A nanobody against holo-[acyl-carrier-protein] synthase

The binder covers a patch of loops and neighboring strands on holo-[acyl-carrier-protein] synthase from a Marinimicrobia bacterium. Nonpolar side chains lie there among charged residues and exposed backbone. All structures and binding outcomes described here come from computation, not measurement.

The target sequence is: MTSKIFIGTDIVQIERIRTLLSSENDKFVSKVFTENEASYCKSKANPSIHFAGRFAAKEAIKKCILSSSVIDSLDFKDIEVLPKSNGAPTVTKINKIPYSDLQVSISHEKDYAIAMAMILL

The starting nanobody is: QVQLQESGGGLVQPGGSLRLSCAASGSTSSIPIMGWYRQAPGKQRELVAAIHRNGNAGYADSVKGRFTISRDNAKNTVYLQMNSLKPEDTAVYYCTASVVRLRRRYWGQGTQVTVSS

The predicted pose of the binder on its target:
């Protein structure tokens, strides 16, 4: 029996997220983020960085899962990414897909957030 | 290579229960993920539930708390216990088997579930 790994990455311009938050905040946030994610990100000194990181993470997770061909679609709100006690991002909720392991990492720089996801099936 | 045979569909009143079964036969006893999709007339096919051979399960939000997926790895059989059925659960239910290494998803012929007074 051999487990199989699938990988996904995404890069997000933080200014794009900032613009969405300023112009379409309630619609963008309610469509993409869980209530727990939104509360976490809004509590931070620079919410745009944290929203951008979660957006990139959710995109990376969707890519790695959909590339497996196990399921046809996965909505943003099917996924929740929140920090562990040590601050590292972790997947705290994911609907639909069963798996052996699912890991996510987020990094950001001045203008961009990047995420990588890996699923073991 | 993998053939799937569903059973257990039928007509049931709202609030009732049904249990679907699906036996896999053919090439391998080691199917990583088995699951159920459904399609109502005029609607897109949607995932209902899926289960890994290690026992981990995933559900669509619309069925969480009402449906339970399980499997018997020795029999290559997946089950869907459907409780508190609603008219919106009416659909053809399809068994699936995902052979992840091959990126192949095999489908059964489907079984009709009708929830109606």
């Amino acid at each position: 029996m051999t487990s199989k790994i699938f990988i996904g990455t995404d890069i997000v311009q933080i200014e794009r997220i900032r613009t969405l938050l300023s112009s379409e905040n309630d619609k963008f946030v309610s469509k993409v983020f869980t209530e727990n994610e939104a509360s976490y990100c809004k509590s931070k000194a620079n919410p745009s960085i944290h929203f951008a990181g979660r957006f990139a993470a959710k995109e990376a997770i969707k890519k790695c899962i959909l590339s497996s061909s196990v399921i046809d679609s996965l909505d943003f709100k099917d996924i929740e990414v929140l920090p562990k006690s040590n601050g590292a991002p972790t997947v705290t909720k994911i609907n639909k897909i069963p798996y052996s392991d699912l890991q996510v990492s987020i990094s950001h720089e001045k203008d961009y957030a990047i995420a990588m996801a890996m699923i073991l099936l | 290579q993998v053939q799937l045979q569903e059973s257990g569909g039928g007509l049931v009143q709202p609030g009732g229960s049904l249990r679907l079964s699906c036996a896999a036969s053919g090439s391998t006893s080691s199917i990583p993920i088995m699951g159920w999709y459904r399609q109502a007339p005029g609607k897109q096919r949607e995932l209902v539930a899926a289960i890994h051979r290690n026992g981990n399960a995933g559900y669509a939000d619309s069925v969480k708390g009402r449906f339970t997926i399980s499997r018997d790895n020795a029999k290559n059989t997946v089950y869907l216990q459907m409780n508190s059925l609603k008219p919106e659960d009416t659909a053809v239910y399809y068994c699936t088997a995902s052979v992840v290494r091959l990126r192949r998803r095999y489908w059964g012929q489907g079984t009709q579930v009708t929830v109606s007074s």

Residues are numbered sequentially along each chain, not by an antibody scheme. Each variant is built on the best design so far, called the parent, and compared with it.

In the binder's CDR1, I33 rests against the target's V70 and P98. Which way does I33V shift affinity? Sharply downward, by prediction, so the parent stays. The variant finds no reliable docking position. Valine is one carbon smaller, and this version of the interface may depend on isoleucine's extra reach.

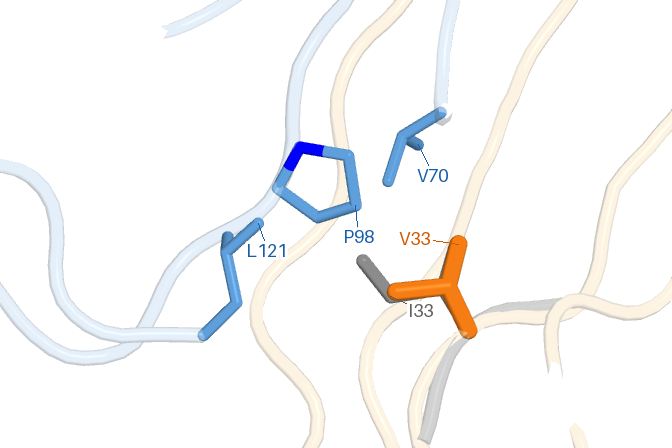
I33V is overlaid on the parent's pose near target V70, P98 and L121, with the old side chain gray, the new one orange and target residues blue. Throughout, dashed lines are the polar contacts of just the one model drawn; only those that persist from model to model count as bonds in the text.

V100 in CDR3 lies against the target's K4, F6 and L121. What happens to binding with V100L? Predicted binding stays about where it was, and the swap is not kept. Leucine meets K4 and L121 but misses F6. Elsewhere, binder D61 gains a salt bridge to target K93, among other shifts, while binder H52 leaves target Y99. The patch seems to accept either aliphatic side chain.

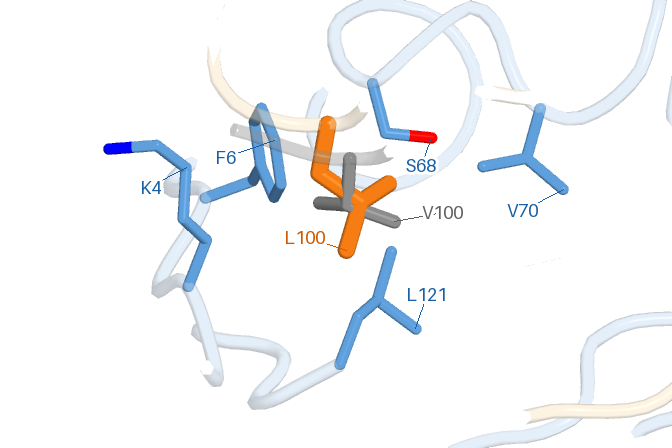
V100L is shown with target K4, F6, S68, V70 and L121.

H52 in CDR2 sits on the target's P98, Y99 and L121. In CDR3, S98 only grazes target V70, and V100 meets target K4, F6 and L121. How does predicted affinity change with H52L, S98N and V100L together? It rises, and this variant becomes the parent. L52 and L100 keep their predecessors' partners, and N98 settles against V70. Binder I33 trades target P98 for L121, and binder R105 gains a hydrogen bond to the backbone of target S69. Leucine may suit the nonpolar site better than histidine, and asparagine reaches farther than serine, but no single swap can be credited.

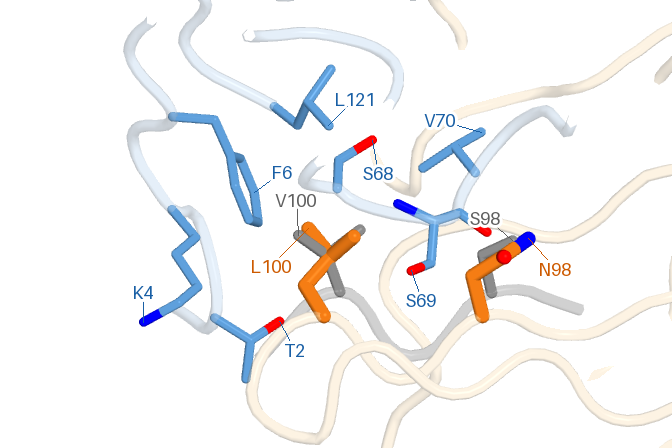
V100L and S98N are shown with target K4, F6, S69, V70 and L121.

R105 in CDR3 hydrogen-bonds to the backbone of the target's S69 and V70, leans on I71 and forms a salt bridge with D72. Would R105L hurt the binder's grip? Yes, the predicted loss is large, and the parent stands. No convincing complex emerges. Leucine has neither a charge nor side-chain hydrogen-bond donors, so it probably leaves this target loop without a polar anchor.

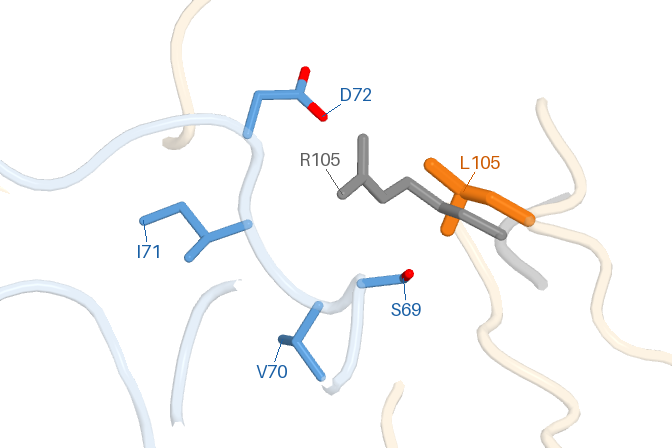
R105L is overlaid on the parent's pose beside target S69, V70, I71 and D72.

Binder I33 now touches the target's V70 and L121. After I33L, how well does the nanobody bind? Much less well, the prediction says, so the swap is dropped. Leucine keeps V70 but meets P98 instead of L121. That modest shift hardly explains so large a loss. Leucine branches farther from the backbone than isoleucine, and the site may be sensitive to that shape.

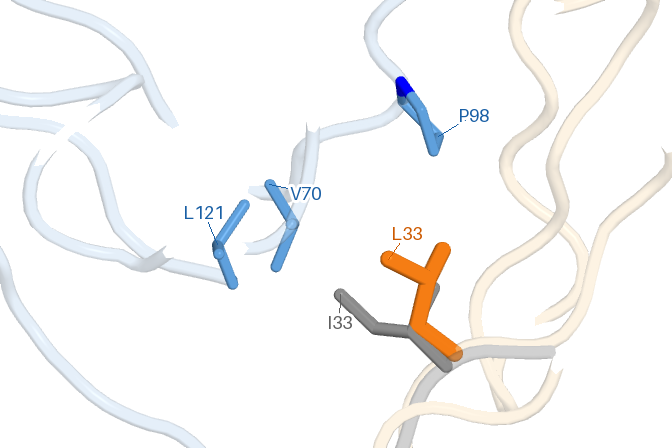
I33L is shown with target V70, P98 and L121.

Binder L52 nestles against the target's P98, Y99 and L121. In which direction does L52F move affinity? The computed direction is steeply down, and leucine stays. The variant has no dependable binding pose. Phenylalanine is also nonpolar, but its rigid ring is bulkier than leucine or the original histidine and may not fit.

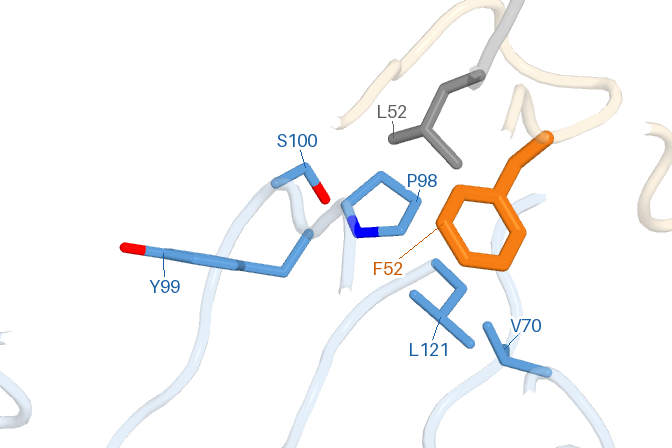
L52F is shown with target V70, P98, Y99, S100 and L121.

Binder I33 contacts target V70 and L121. In CDR2, N56 hydrogen-bonds to the backbone of target Y99, and G58 skims target K96, I97 and P98. What happens with I33V, N56M and G58Q together? Predicted binding decreases greatly, and the parent is unchanged. The placement on the target becomes uncertain. Methionine cannot replace asparagine's hydrogen bond, and glutamine adds bulk close to the target loop, but this variant alone cannot separate the causes.

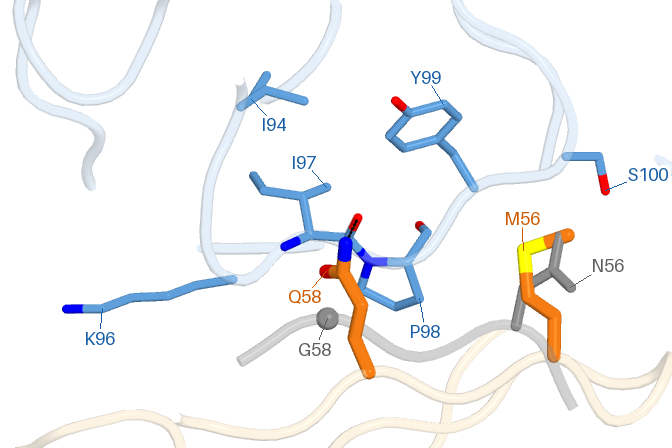
G58Q and N56M are shown with target K96, I97, P98, Y99 and S100.

I51 in CDR2 just brushes the target's P98. What does I51V do to predicted affinity? It holds roughly steady, and the swap is not carried forward. Valine brushes P98 just as lightly. A position so little involved in the interface can apparently spare a carbon.

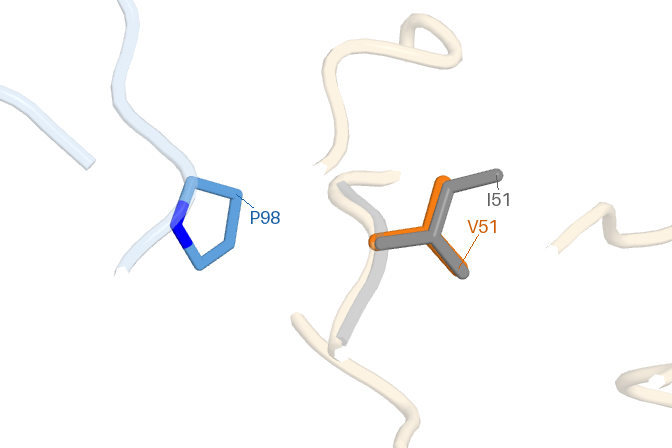
I51V is shown with target P98.

Binder L100 covers the target's K4, F6 and L121. Would L100E weaken the grip? Yes, binding is predicted to weaken, so the parent remains. Glutamate forms a salt bridge with K4 but gives up the packing. Binder I33 also leaves target L121, and binder N98 exchanges its contact with target V70 for a hydrogen bond to the S69 backbone. An exposed ion pair competes with water and probably cannot repay the lost nonpolar contact.

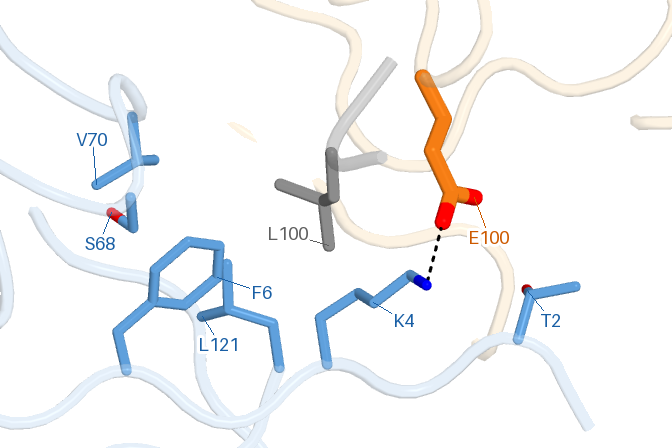
L100E is shown with target K4, F6, V70 and L121.

In the current parent, binder I33 still lies against target V70 and L121. After I33V alone, how well does it bind? Better than before, by prediction, and this variant becomes the parent. Valine keeps V70 and lets go of L121. Binder R45 gains a salt bridge with target D72, and binder N98 a hydrogen bond to the backbone of target S69. The smaller side chain may let the binder settle closer to that loop.

The same swap was very damaging in the starting design, which lacked L52, N98 and L100, so its effect appears to depend on its surroundings. The result also points to N56M, G58Q or both as the trouble in the earlier variant that combined them with I33V.

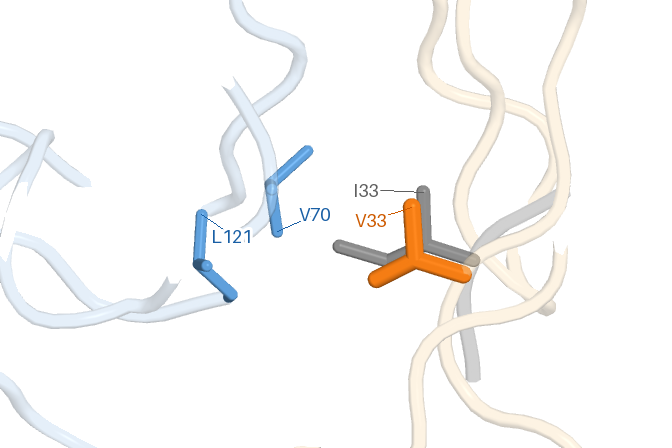
I33V is shown with target V70 and L121.

P32 in CDR1 rests on target T2, Y59 in CDR2 shares a backbone hydrogen bond with target K96, and binder L100 covers target K4, F6 and L121. Which way do P32T, Y59N and L100M together shift affinity? Far downward in the prediction, and none is kept. T32 makes only faint contact with T2, while N59 keeps the backbone bond and M100 keeps leucine's partners. The framework contacts rearrange: binder R45 loses target D72, and binder D61 and K64 lose their original hydrogen bonds to target N95, although D61 finds target K93 and bonds to N95 through its own backbone. The binder may sit differently, but no one swap can be blamed.

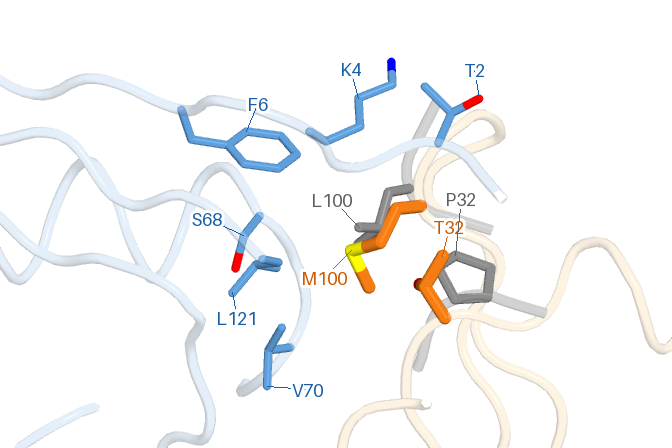
L100M and P32T are shown with target T2, K4, F6 and L121.

Binder L100 remains on the target's K4, F6 and L121. What happens to binding with L100D? It is predicted to decrease, so leucine is retained. Aspartate makes no lasting contact with the target. Binder N98 also loses target V70, and binder R103 loses target F6 and S69. As with glutamate, a charged group seems ill suited to this patch, and the shorter acid does not even pair with K4.

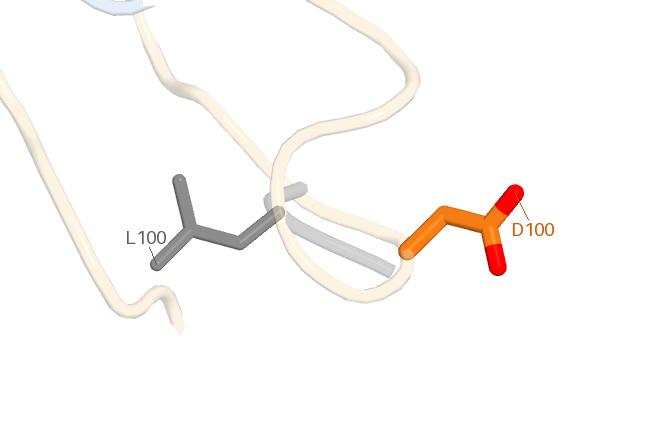
The L100D site is shown with the parent laid onto the variant's pose.

R103 in CDR3 lies on the target's F6, and its backbone hydrogen-bonds to target S69. How does predicted affinity respond to R103W? It falls a long way, and the parent stays. Tryptophan spreads over K4, F6 and L121 and bonds to the backbone of target S68. However, binder N98 loses target S69 and V70, and binder K64 loses target N95. The big ring may win its own contacts by displacing the rest of the binder.

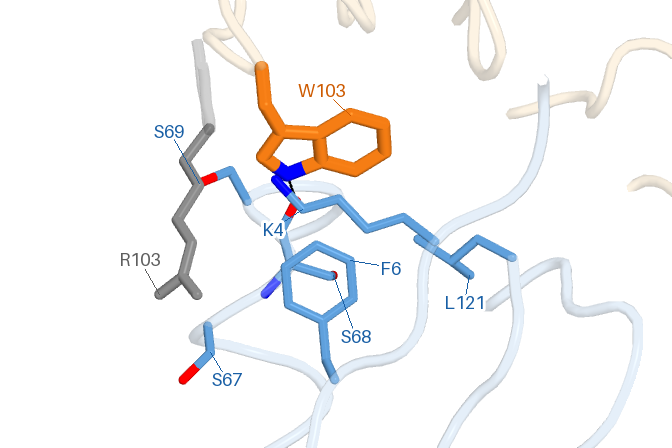
R103W is shown with target K4, F6, S68, S69 and L121.

Binder P32 sits against the target's T2. Would P32G hurt the grip? No, it is predicted to improve it, and this variant becomes the parent. Glycine scarcely reaches T2, but binder R53 now packs there, while binder R105 slips off target I71. These contacts do not clearly explain the gain. Replacing rigid proline with flexible glycine may let CDR1 and its neighbors relax into a better fit.

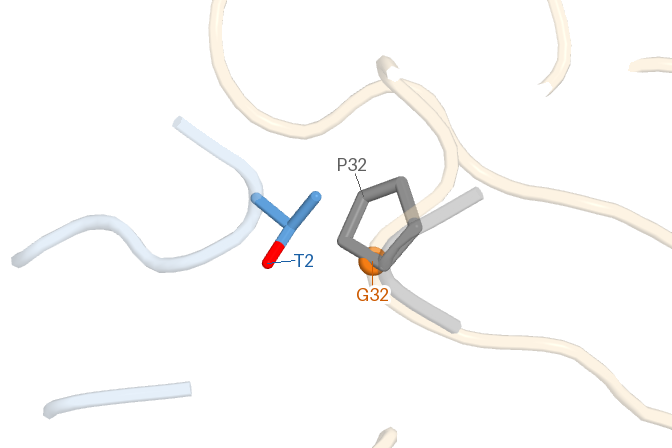
P32G is shown with target T2.

R101 in CDR3 has only a glancing contact with the target's K4. After R101S, how well does the nanobody bind? About as well as before, by prediction, so the parent is kept. Serine is just as marginal to K4. This arginine seems to contribute little to the interface.

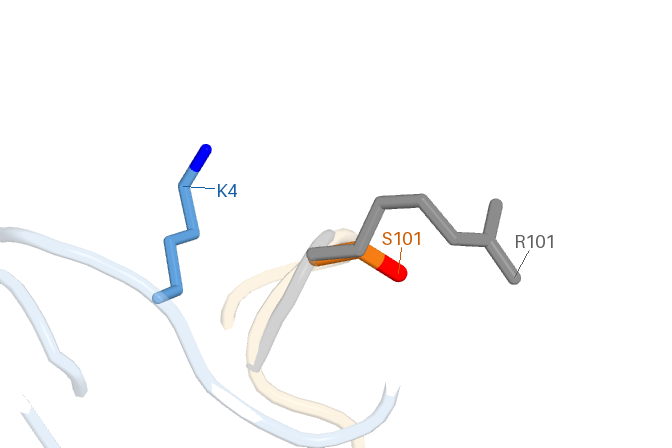
R101S is shown with target K4.

I31 in CDR1 grazes target T2, binder L52 contacts target P98, Y99, S100 and L121, and binder N56 bonds to the backbone of target Y99. In which direction do I31Y, L52V and N56R together move affinity? The prediction is strongly downward, and all are dropped. No trustworthy pose is found. Valine may underfill the site, arginine may be too long for asparagine's bond, and tyrosine adds bulk, but their separate effects are unknown.

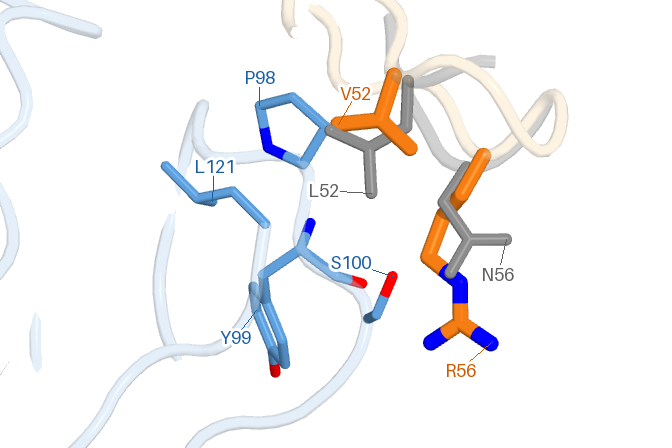
L52V and N56R are shown with target P98, Y99, S100 and L121.

The best design overall carries P32G, I33V, H52L, S98N and V100L. It is predicted to bind far better than the start, with a confidently modelled interface.

Its sequence is: QVQLQESGGGLVQPGGSLRLSCAASGSTSSIGVMGWYRQAPGKQRELVAAILRNGNAGYADSVKGRFTISRDNAKNTVYLQMNSLKPEDTAVYYCTANVLRLRRRYWGQGTQVTVSS

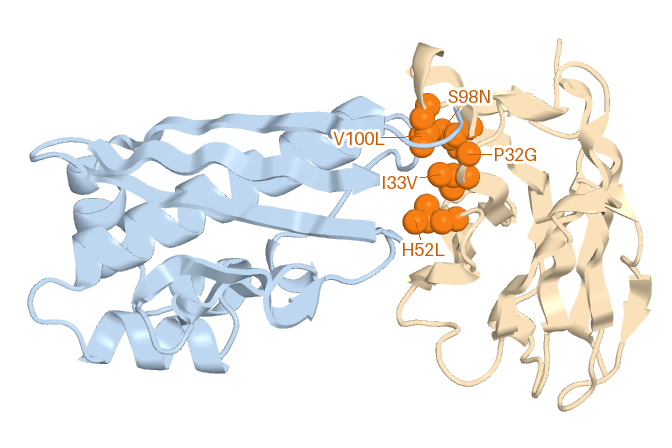
The final complex is shown with the target pale blue, the binder pale orange and the side chains that differ from the start as orange spheres.

For this target, the predictions favor medium-sized aliphatic side chains on the nonpolar surface: leucine at binder position 52 against target P98, Y99 and L121, and leucine or valine at binder position 100 against target K4, F6 and L121. At binder position 33, valine on target V70 is favored once L52, N98 and L100 are present, and glycine is preferred to proline beside it at 32.

Around that core, they favor polar partners for the target's loops. Binder R105 engages target D72 and the S69 backbone, binder N98 and R103 also hold S69, and binder N56 and Y59 bond to the backbone of target Y99 and K96. The support for N56 and Y59 is less direct, since they were only changed alongside other residues. Binder positions 51 and 101 tolerate the smaller residues tried.

The predictions disfavor acids at binder position 100, phenylalanine at 52, tryptophan at 103, and leucine at 33 or 105. A new salt bridge or a broader contact at one position is a poor trade when it costs the fit of the neighbors.